# Antibody Fv design against the carrier domain of nonribosomal peptide synthetase 5

The site on the carrier domain of Aspergillus fumigatus nonribosomal peptide synthetase 5 mixes exposed hydrophobic side chains with polar and charged ones. A binder has to cover the greasy surface without leaving the polar groups beside it stripped of water and short of partners.

Target sequence: DLETDTQRVLAVIWADMLGRDLNQTPISPSDRFFELGGHSLLQIKVAQAISKRWNIRPLPLKQVIRHHSLQDLSLAIDELV

Starting Fv: VH: EVQLQESGPSLVKPSQTLSLTCSVTGDSELKDFWSWIRKFPGNKLEYMGYINFDGRAVYHPSLKSRISITRDTSKNQHYLQLSSVTTEDTATYYCANILLDYWGEGTLVTVSA VL: DIVLTQSPATLSVTPGDSVSLSCRASQSVRTALHWYQQKSHESPRLLIKYASELESGIPSRFSGSGSGTDFTLSINSVETEDFGMYFCQQDFTELLTFGGGTKLEIK

This is the structural model for those sequences.
């Protein structure tokens, strides 16, 4: 189960990028982006979506690249907000 | 703002290797992610591939056996090599960032005997 | 491979007309569909990203709509500088593809 509001929003962002239906294939806090089918182009798009959703500048690309699980990235987002 | 400029020969003979350089200036949030695209006569655009921040490249499957994308971060340049060219490789070649929101001016390469 | 089919191939209009250009994807790309303008002897220029987001510096007469497989670029009151080629492009998959283009030309 997702544990924070940041995790819930980020899961929607990941699902959009990965083409997942969260009702059919939910995302767990420990899931890793590349294990779910992610790749480098999608990491950039995730960073853009995070930047837009939480109004973060500069683009948080390094955080997305460095933090592979949903929960780790969610914590990194919380540190930037 | 990022500016990209392609350079290289405008004429290449069949069976040779086409080699192009993209020189990058300016500042970008998407440093180190660069793409190559070509436009054929008749206005058909083909995405050729990109190079990641860590130097690994991803290529269009139809070009995979002939293409190489590399870079030199100290020179802020990245490179396209396309081997065994034929007249069907005649096109305008563009470099761009990975999201395709910044493009070079393009360079026409003609493959002819 | 995701095929993007643009229609019409050519659209002849008078400045001041409003027009719509169509792009249809062979499978859903959700909103990962972008629109470019390319004038003669220029490189492509991003107009609309993610189906409907106007790129900074692009005039508000340009707009985009759609999701999934059917997308539209609209130009409200065409100006003389708008004539040229228009391409859609998807990056839902890592194998990026472009549509065949629509030529907007003066009647």
């Amino acid at each position: 189960d997702l544990e924070t509001d940041t995790q819930r929003v980020l899961a929607v962002i990941w699902a959009d990028m990965l083409g997942r239906d969260l009702n059919q294939t939910p995302i767990s806090p420990s899931d890793r982006f590349f294990e779910l089918g992610g790749h480098s182009l999608l990491q950039i798009k995730v960073a853009q979506a995070i930047s837009k959703r939480w109004n973060i500048r500069p683009l948080p690309l390094k955080q997305v690249i460095r933090h592979h699980s949903l929960q780790d990235l969610s914590l990194a987002i919380d540190e930037l907000v | 703002e990022v500016q990209l400029q392609e350079s290289g020969p405008s004429l290449v003979k069949p069976s040779q290797t086409l080699s192009l350089t993209c020189s990058v200036t300016g500042d970008s949030e998407l440093k180190d992610f660069w793409s190559w695209i070509r436009k054929f006569p008749g206005n058909k655009l083909e995405y050729m591939g990109y190079i990641n921040f860590d130097g690994r490249a991803v290529y269009h499957p139809s070009l995979k056996s002939r293409i190489s994308i590399t870079r030199d971060t100290s020179k802020n340049q990245h490179y396209l090599q396309l081997s065994s060219v034929t007249t069907e490789d005649t096109a305008t070649y563009y470099c761009a960032n990975i999201l395709l929101d910044y493009w070079g001016e393009g360079t026409l390469v003609t493959v002819s005997a | 491979d995701i095929v993007l089919t643009q229609s019409p191939a050519t659209l002849s209009v008078t400045p001041g007309d409003s027009v719509s250009l169509s792009c249809r994807a062979s499978q859903s790309v959700r909103t990962a569909l972008h629109w470019y303008q390319q004038k003669s002897h220029e490189s492509p220029r991003l107009l609309i990203k993610y189906a409907s987001e106007l790129e900074s510096g692009i005039p508000s007469r340009f707009s985009g709509s759609g999701s999934g497989t059917d997308f539209t670029l609209s130009i409200n009151s065409v100006e003389t500088e708008d004539f040229g080629m228009y391409f859609c492009q998807q990056d839902f998959t890592e194998l990026l593809t472009f549509g065949g283009g629509t030529k907007l030309e003066i009647k």

All structures and changes in binding described here come from computation, and none has been checked by experiment. Binder residues are marked HC (heavy chain) or LC (light chain), and numbering runs sequentially along each chain.

Variant 1. HC E29D, HC F33Y and LC L96V are made together. In the starting design, HC E29 forms a salt bridge with target R57 and rests on L59, HC F33 lies against target I44 and L61, and LC L96 grazes target L41. Predicted binding deteriorates. The variant has no reliable placement on the target, so contacts cannot show whether the shorter side chains or the added hydroxyl are responsible. The starting Fv remains the working design.

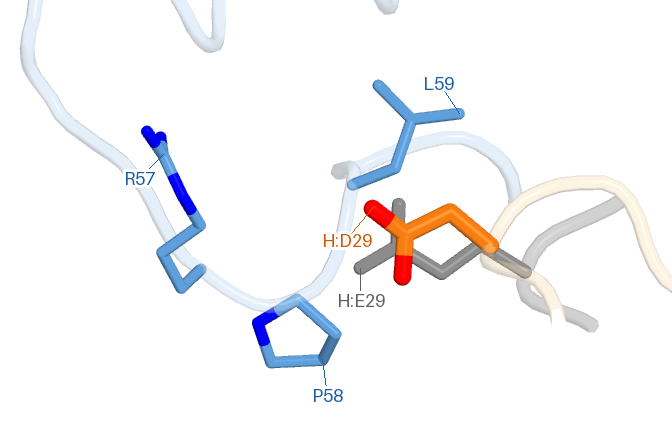
HC E29D beside target R57, P58 and L59, with the old side chain in gray, the new one in orange and target residues in blue. Only one of the repeated predictions is pictured each time, with dashes for its possible hydrogen bonds; the text follows the consensus of the predictions, so the two can differ.

Variant 2. HC D32V replaces an acid in CDR-H1 that has no lasting contact with the target. The prediction for binding is a loss, and no dependable bound structure emerges. Direct contacts do not explain this, though the aspartate may help shape the loop that presents its neighbours. The substitution is dropped.

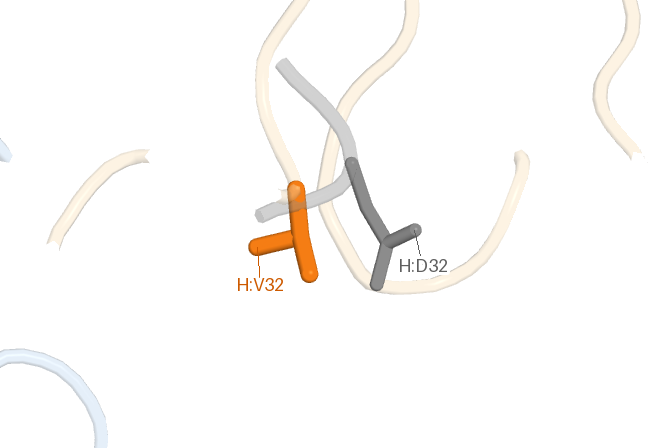
HC D32V, with no target residue near enough to be drawn.

Variant 3. HC L30I changes a CDR-H1 leucine that sits against target I44 and L59. The modelled interface is better than that of the working design. Isoleucine touches the same residues, which suggests that branching closer to the backbone fits this hydrophobic patch more snugly or steadies the loop. HC I30 is carried forward.

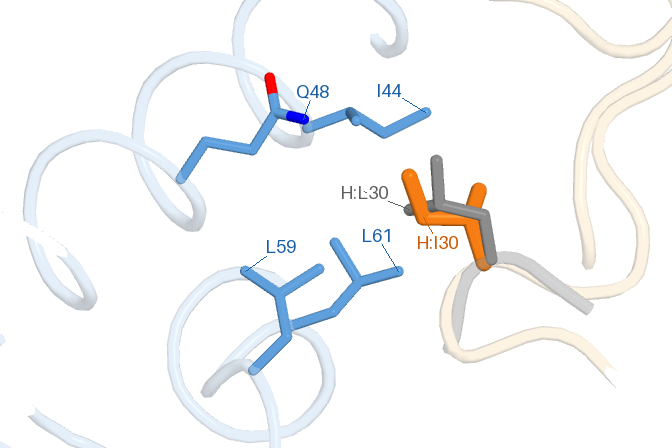
HC L30I among target I44, Q48, L59 and L61.

Variant 4. LC T93S removes a methyl group from a CDR-L3 residue that does not consistently reach the target. With this substitution, binding is expected to be comparable. The serine brushes target H39, apparently too lightly to matter, and the working design keeps threonine.

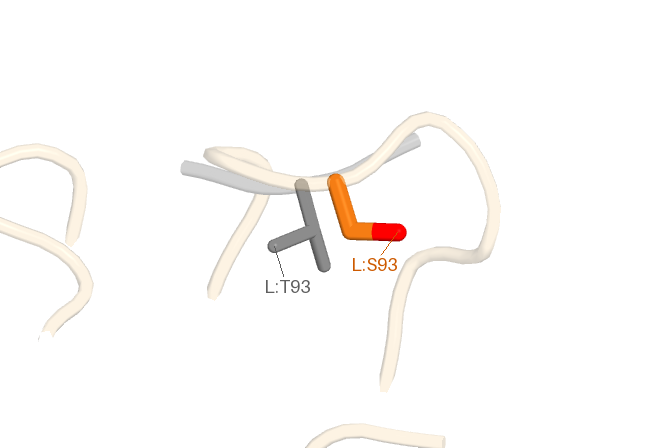
LC T93S, with no target residue within drawing range.

Variant 5. HC L99I is paired with LC A32D. HC L99 in CDR-H3 leans on target I44, while LC A32 in CDR-L1 only just reaches target K45. This variant is predicted to bind more strongly than the working design. LC D32 forms a salt bridge with K45, and HC I99 merely skims target I44 and Q48. Elsewhere, HC F33 gains contact with target I65, LC E53 forms a salt bridge with target K52, and LC R30 leaves target G19. Giving K45 another acidic partner alongside LC D91 is a plausible source of the gain, but neither substitution is tested alone. Both are carried forward.

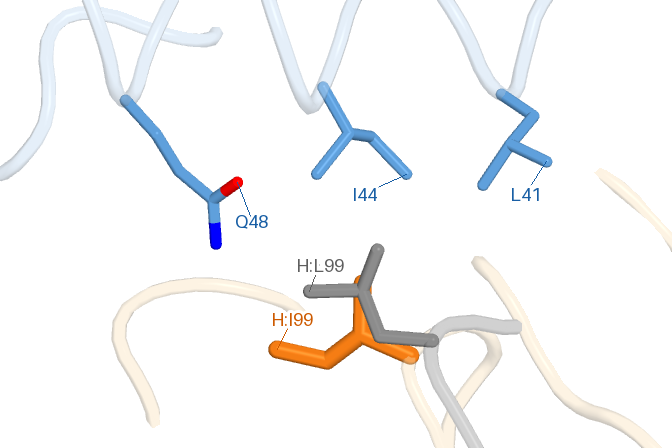
HC L99I near target L41, I44 and Q48.

Variant 6. HC E29D is made by itself. The glutamate pairs with target R57, hydrogen-bonds to the backbone of target L59 and packs against that leucine. The variant is modelled as sticking about as well as the working design. Aspartate keeps only the packing on L59. The lost polar contacts therefore seem to add little, perhaps because water competes well for them. The working design keeps HC E29.

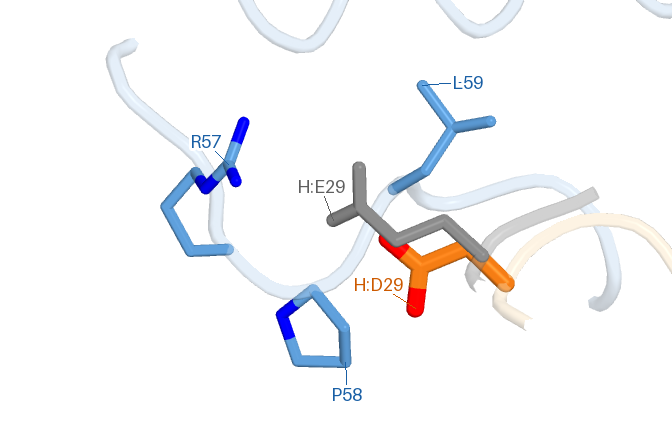
HC E29D next to target R57, P58 and L59.

Variant 7. HC Y50W is combined with LC R30Y. HC Y50 lies against target S40, and LC R30 holds target D16 through a salt bridge and a hydrogen bond to its backbone. Computed binding worsens. The tryptophan still covers S40, but LC Y30 finds no stable partner. Losing the charge pair at D16 is the likelier cause, although a cost from the larger HC ring cannot be excluded. Neither substitution is kept.

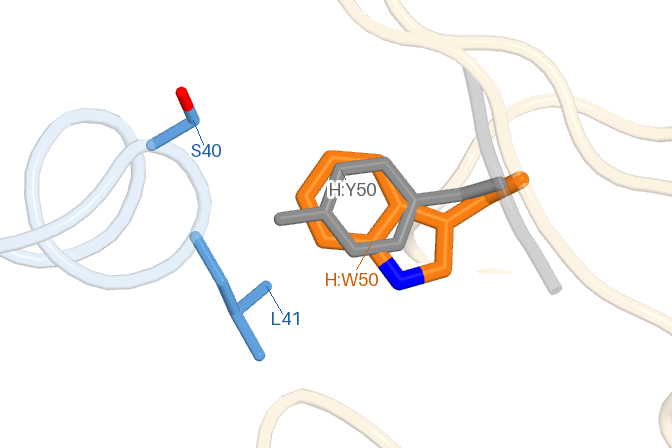
HC Y50W with target S40 and L41.

Variant 8. LC Y50F removes the hydroxyl from a CDR-L2 tyrosine that hydrogen-bonds to target Q48. The predicted effect on binding is a large loss, and the variant cannot be placed on the target with confidence. Since the ring is retained, the result points to the hydroxyl: without it, the Q48 amide may be covered but left without a partner. The tyrosine stays.

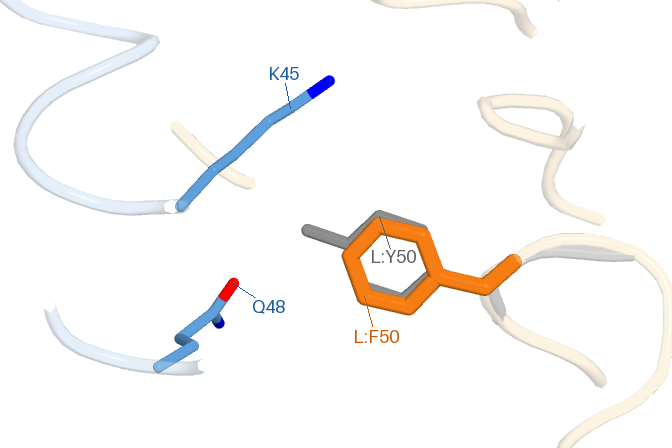
LC Y50F laid onto the earlier design's pose, with target K45 and Q48.

Variant 9. HC F33Y and HC I98F both enlarge side chains facing the hydrophobic patch. HC F33 contacts target I44, L61 and I65, and HC I98 contacts target L41 and I44. The predicted interface is far worse than that of the working design, with no trustworthy bound arrangement. A hydroxyl among aliphatic side chains could be costly, and so could a rigid ring in the space of an isoleucine, but the effects cannot be separated. Both substitutions are discarded.

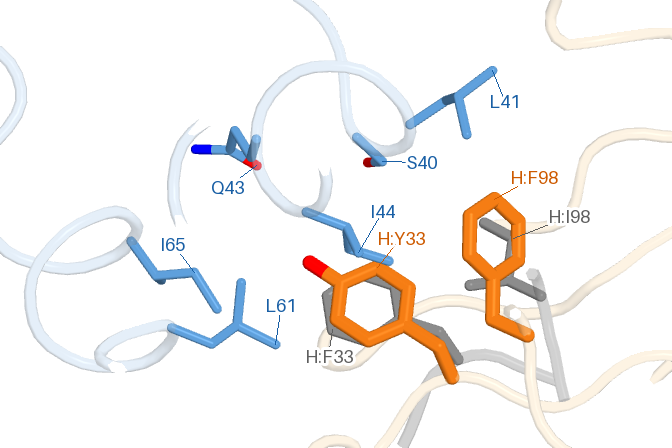
HC F33Y and HC I98F with target S40, L41, Q43, I44, L61 and I65.

Variant 10. HC I30T, LC Y50F and LC E53Q are made together. HC I30 rests on target I44 and L59, LC Y50 hydrogen-bonds to target Q48, and LC E53 pairs with target K52. With these changes, binding is expected to be much poorer, and no convincing complex is found. LC Y50F is already very costly alone, so the result says little about making HC I30 polar or neutralizing LC E53. The working design is unchanged.

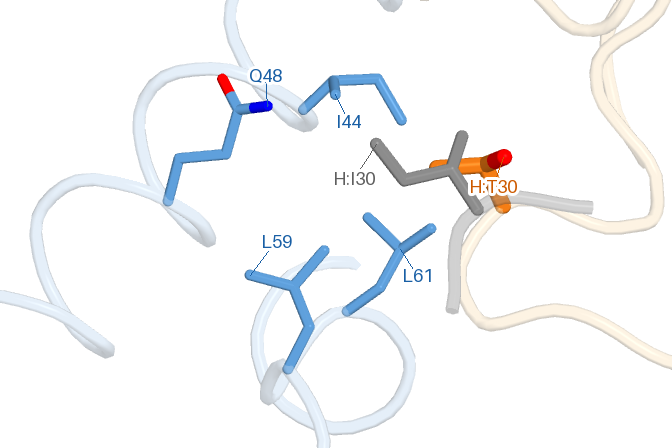
HC I30T among target I44, Q48, L59 and L61.

Variant 11. HC F53W comes with LC D32E and LC Y50S. HC F53 sits on target I65, LC D32 pairs with target K45, and LC Y50 hydrogen-bonds to target Q48. This variant is computed to bind far more weakly, and its position on the target is uncertain. Serine has a hydroxyl but is probably too short to deliver it where tyrosine does. The bulkier ring and longer acid may also contribute. None is kept.

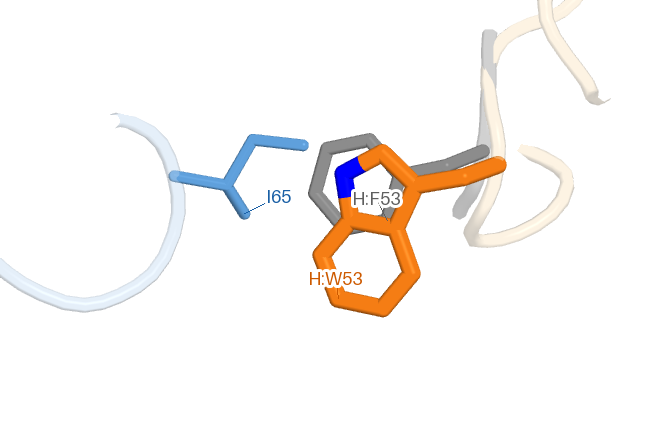
HC F53W beside target I65.

Variant 12. HC E29D, HC F53P and HC V58F are combined. HC E29 engages target R57 and L59, HC F53 lies on target I65, and HC V58 has no regular target contact. The variant is predicted to stick better than the working design. HC D29 retains only packing on L59, HC P53 just grazes I65, and HC F58 stays out of contact, while HC I30 newly reaches target L61. The substituted residues' own contacts do not explain the gain. Since HC E29D alone is neutral, the CDR-H2 changes may act indirectly, perhaps by altering how the loops settle on the patch. All three are carried forward.

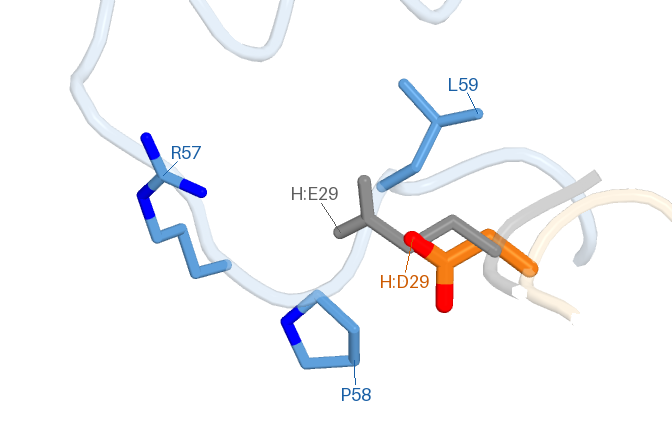
HC E29D with target R57, P58 and L59.

Variant 13. HC F33L replaces the ring that now spans target S40, I44, L61 and I65. Predicted binding declines. Leucine touches only I44, which suggests that hydrophobic character is not enough and that the breadth of the ring matters. Phenylalanine stays.

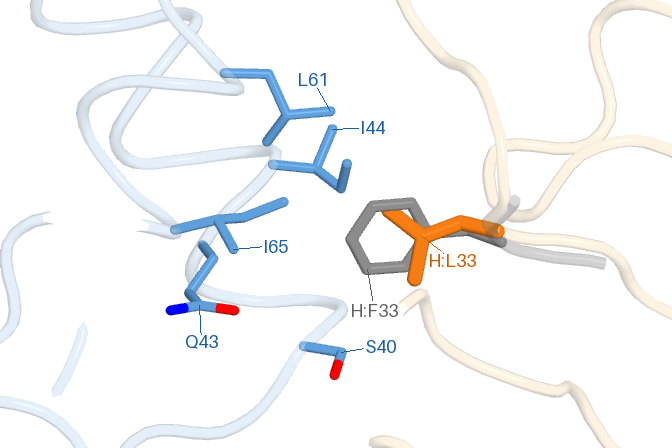
HC F33L with target S40, Q43, I44, L61 and I65.

Variant 14. HC D32V is made together with HC F33L. HC D32 has no persistent target contact, while HC F33 covers target S40, I44, L61 and I65. The computed result for binding is a large loss. HC V32 reaches target L61 and HC I99 settles on target I44, but HC L33 keeps only I44. HC D29 also loses target L59, and HC I30 loses both I44 and L59. The drop exceeds that of HC F33L alone and, with variant 2, supports a role for HC D32 in positioning CDR-H1. Neither substitution is kept.

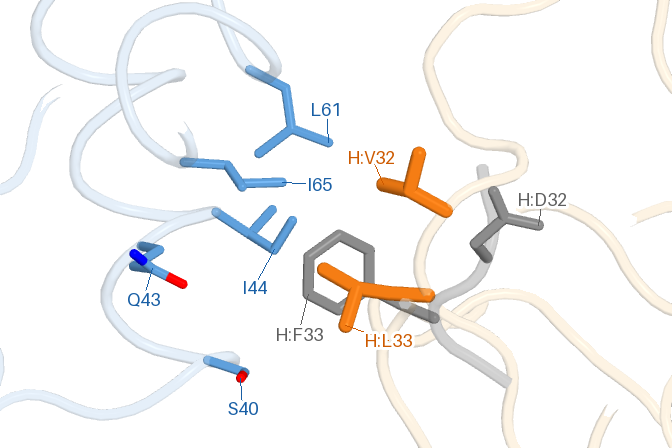
HC F33L and HC D32V with target S40, Q43, I44, L61 and I65.

Variant 15. HC F33L is joined by LC D32N and LC E94R. HC F33 spans the hydrophobic patch, LC D32 forms a salt bridge with target K45, and LC E94 lies against target H39. With these substitutions, binding is expected to be far poorer. HC L33 again touches only target I44, which HC I99 now also packs against, and LC R94 still contacts H39. LC N32 offers K45 a neutral hydrogen bond, and LC D91 loses its backbone hydrogen bond with that lysine. A looser hold on K45 plausibly adds to the cost of HC F33L, though the charge reversal of LC E94R may contribute. The working design stands.

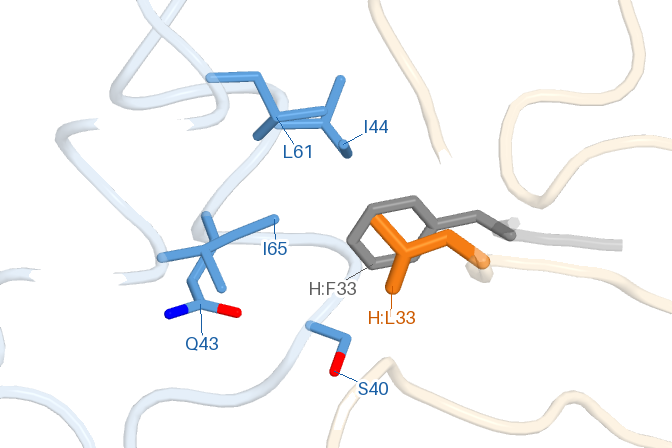
HC F33L facing target S40, Q43, I44, L61 and I65.

Variant 16. HC K31S, HC F33L and HC A57T are made together. Of the old residues, only HC F33 steadily touches the target, at S40, I44, L61 and I65. The variant is modelled as sticking less well than the working design. HC L33 keeps only target I44, and HC S31 and HC T57 make no lasting contact. HC R56 gains target F34, but HC D29 loses target L59 and HC I30 loses both I44 and L59. Removal of the ring could be enough to explain the outcome, leaving the other substitutions unresolved. None is kept.

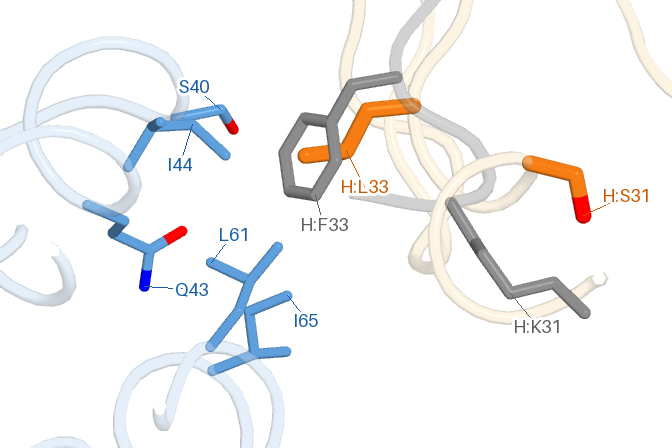
HC F33L alongside target S40, Q43, I44, L61 and I65.

The best design overall is variant 12, which carries HC E29D, L30I, F53P, V58F and L99I together with LC A32D. It is predicted to bind far better than the starting Fv, with moderate confidence in the modelled interface.

Final Fv: VH: EVQLQESGPSLVKPSQTLSLTCSVTGDSDIKDFWSWIRKFPGNKLEYMGYINPDGRAFYHPSLKSRISITRDTSKNQHYLQLSSVTTEDTATYYCANIILDYWGEGTLVTVSA VL: DIVLTQSPATLSVTPGDSVSLSCRASQSVRTDLHWYQQKSHESPRLLIKYASELESGIPSRFSGSGSGTDFTLSINSVETEDFGMYFCQQDFTELLTFGGGTKLEIK

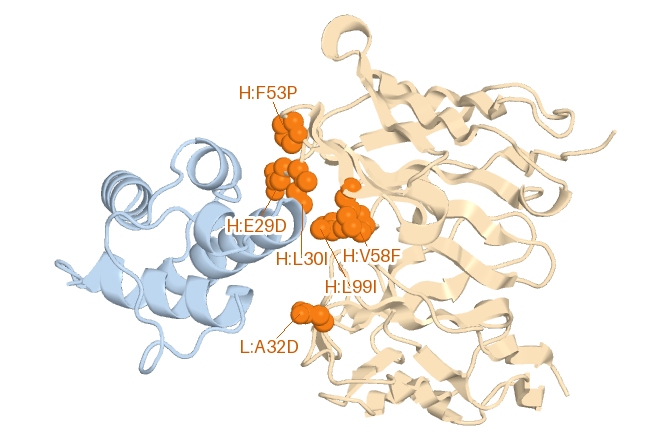
The whole final complex, with the target in pale blue, the binder in pale orange and side chains that differ from the start as orange spheres.

Against this target, the predictions favor a closely fitted hydrophobic centre in which HC I30, HC F33 and HC I98 cover target L41, I44, L59, L61 and I65. Isoleucine is preferred to leucine at HC 30, and phenylalanine to leucine at HC 33. Aspartate is preferred to valine at HC 32, probably for the sake of the loop.

Around that centre, they favor matched polar partners: the acids LC D32 and LC D91 for target K45, the hydroxyl of LC Y50 for target Q48, and the positive charge of LC R30 for target D16. HC Y50 and HC N52 meet target S40. The salt bridge to target R57 appears dispensable, and LC 93 accepts threonine or serine.

The clearest substitutions to avoid are LC Y50F, HC F33L and HC D32V, each of which lowers predicted binding on its own. HC F33Y, HC I98F and removal of the charge at LC 30 or LC 32 are also suspect, although they are seen only in combination with other changes.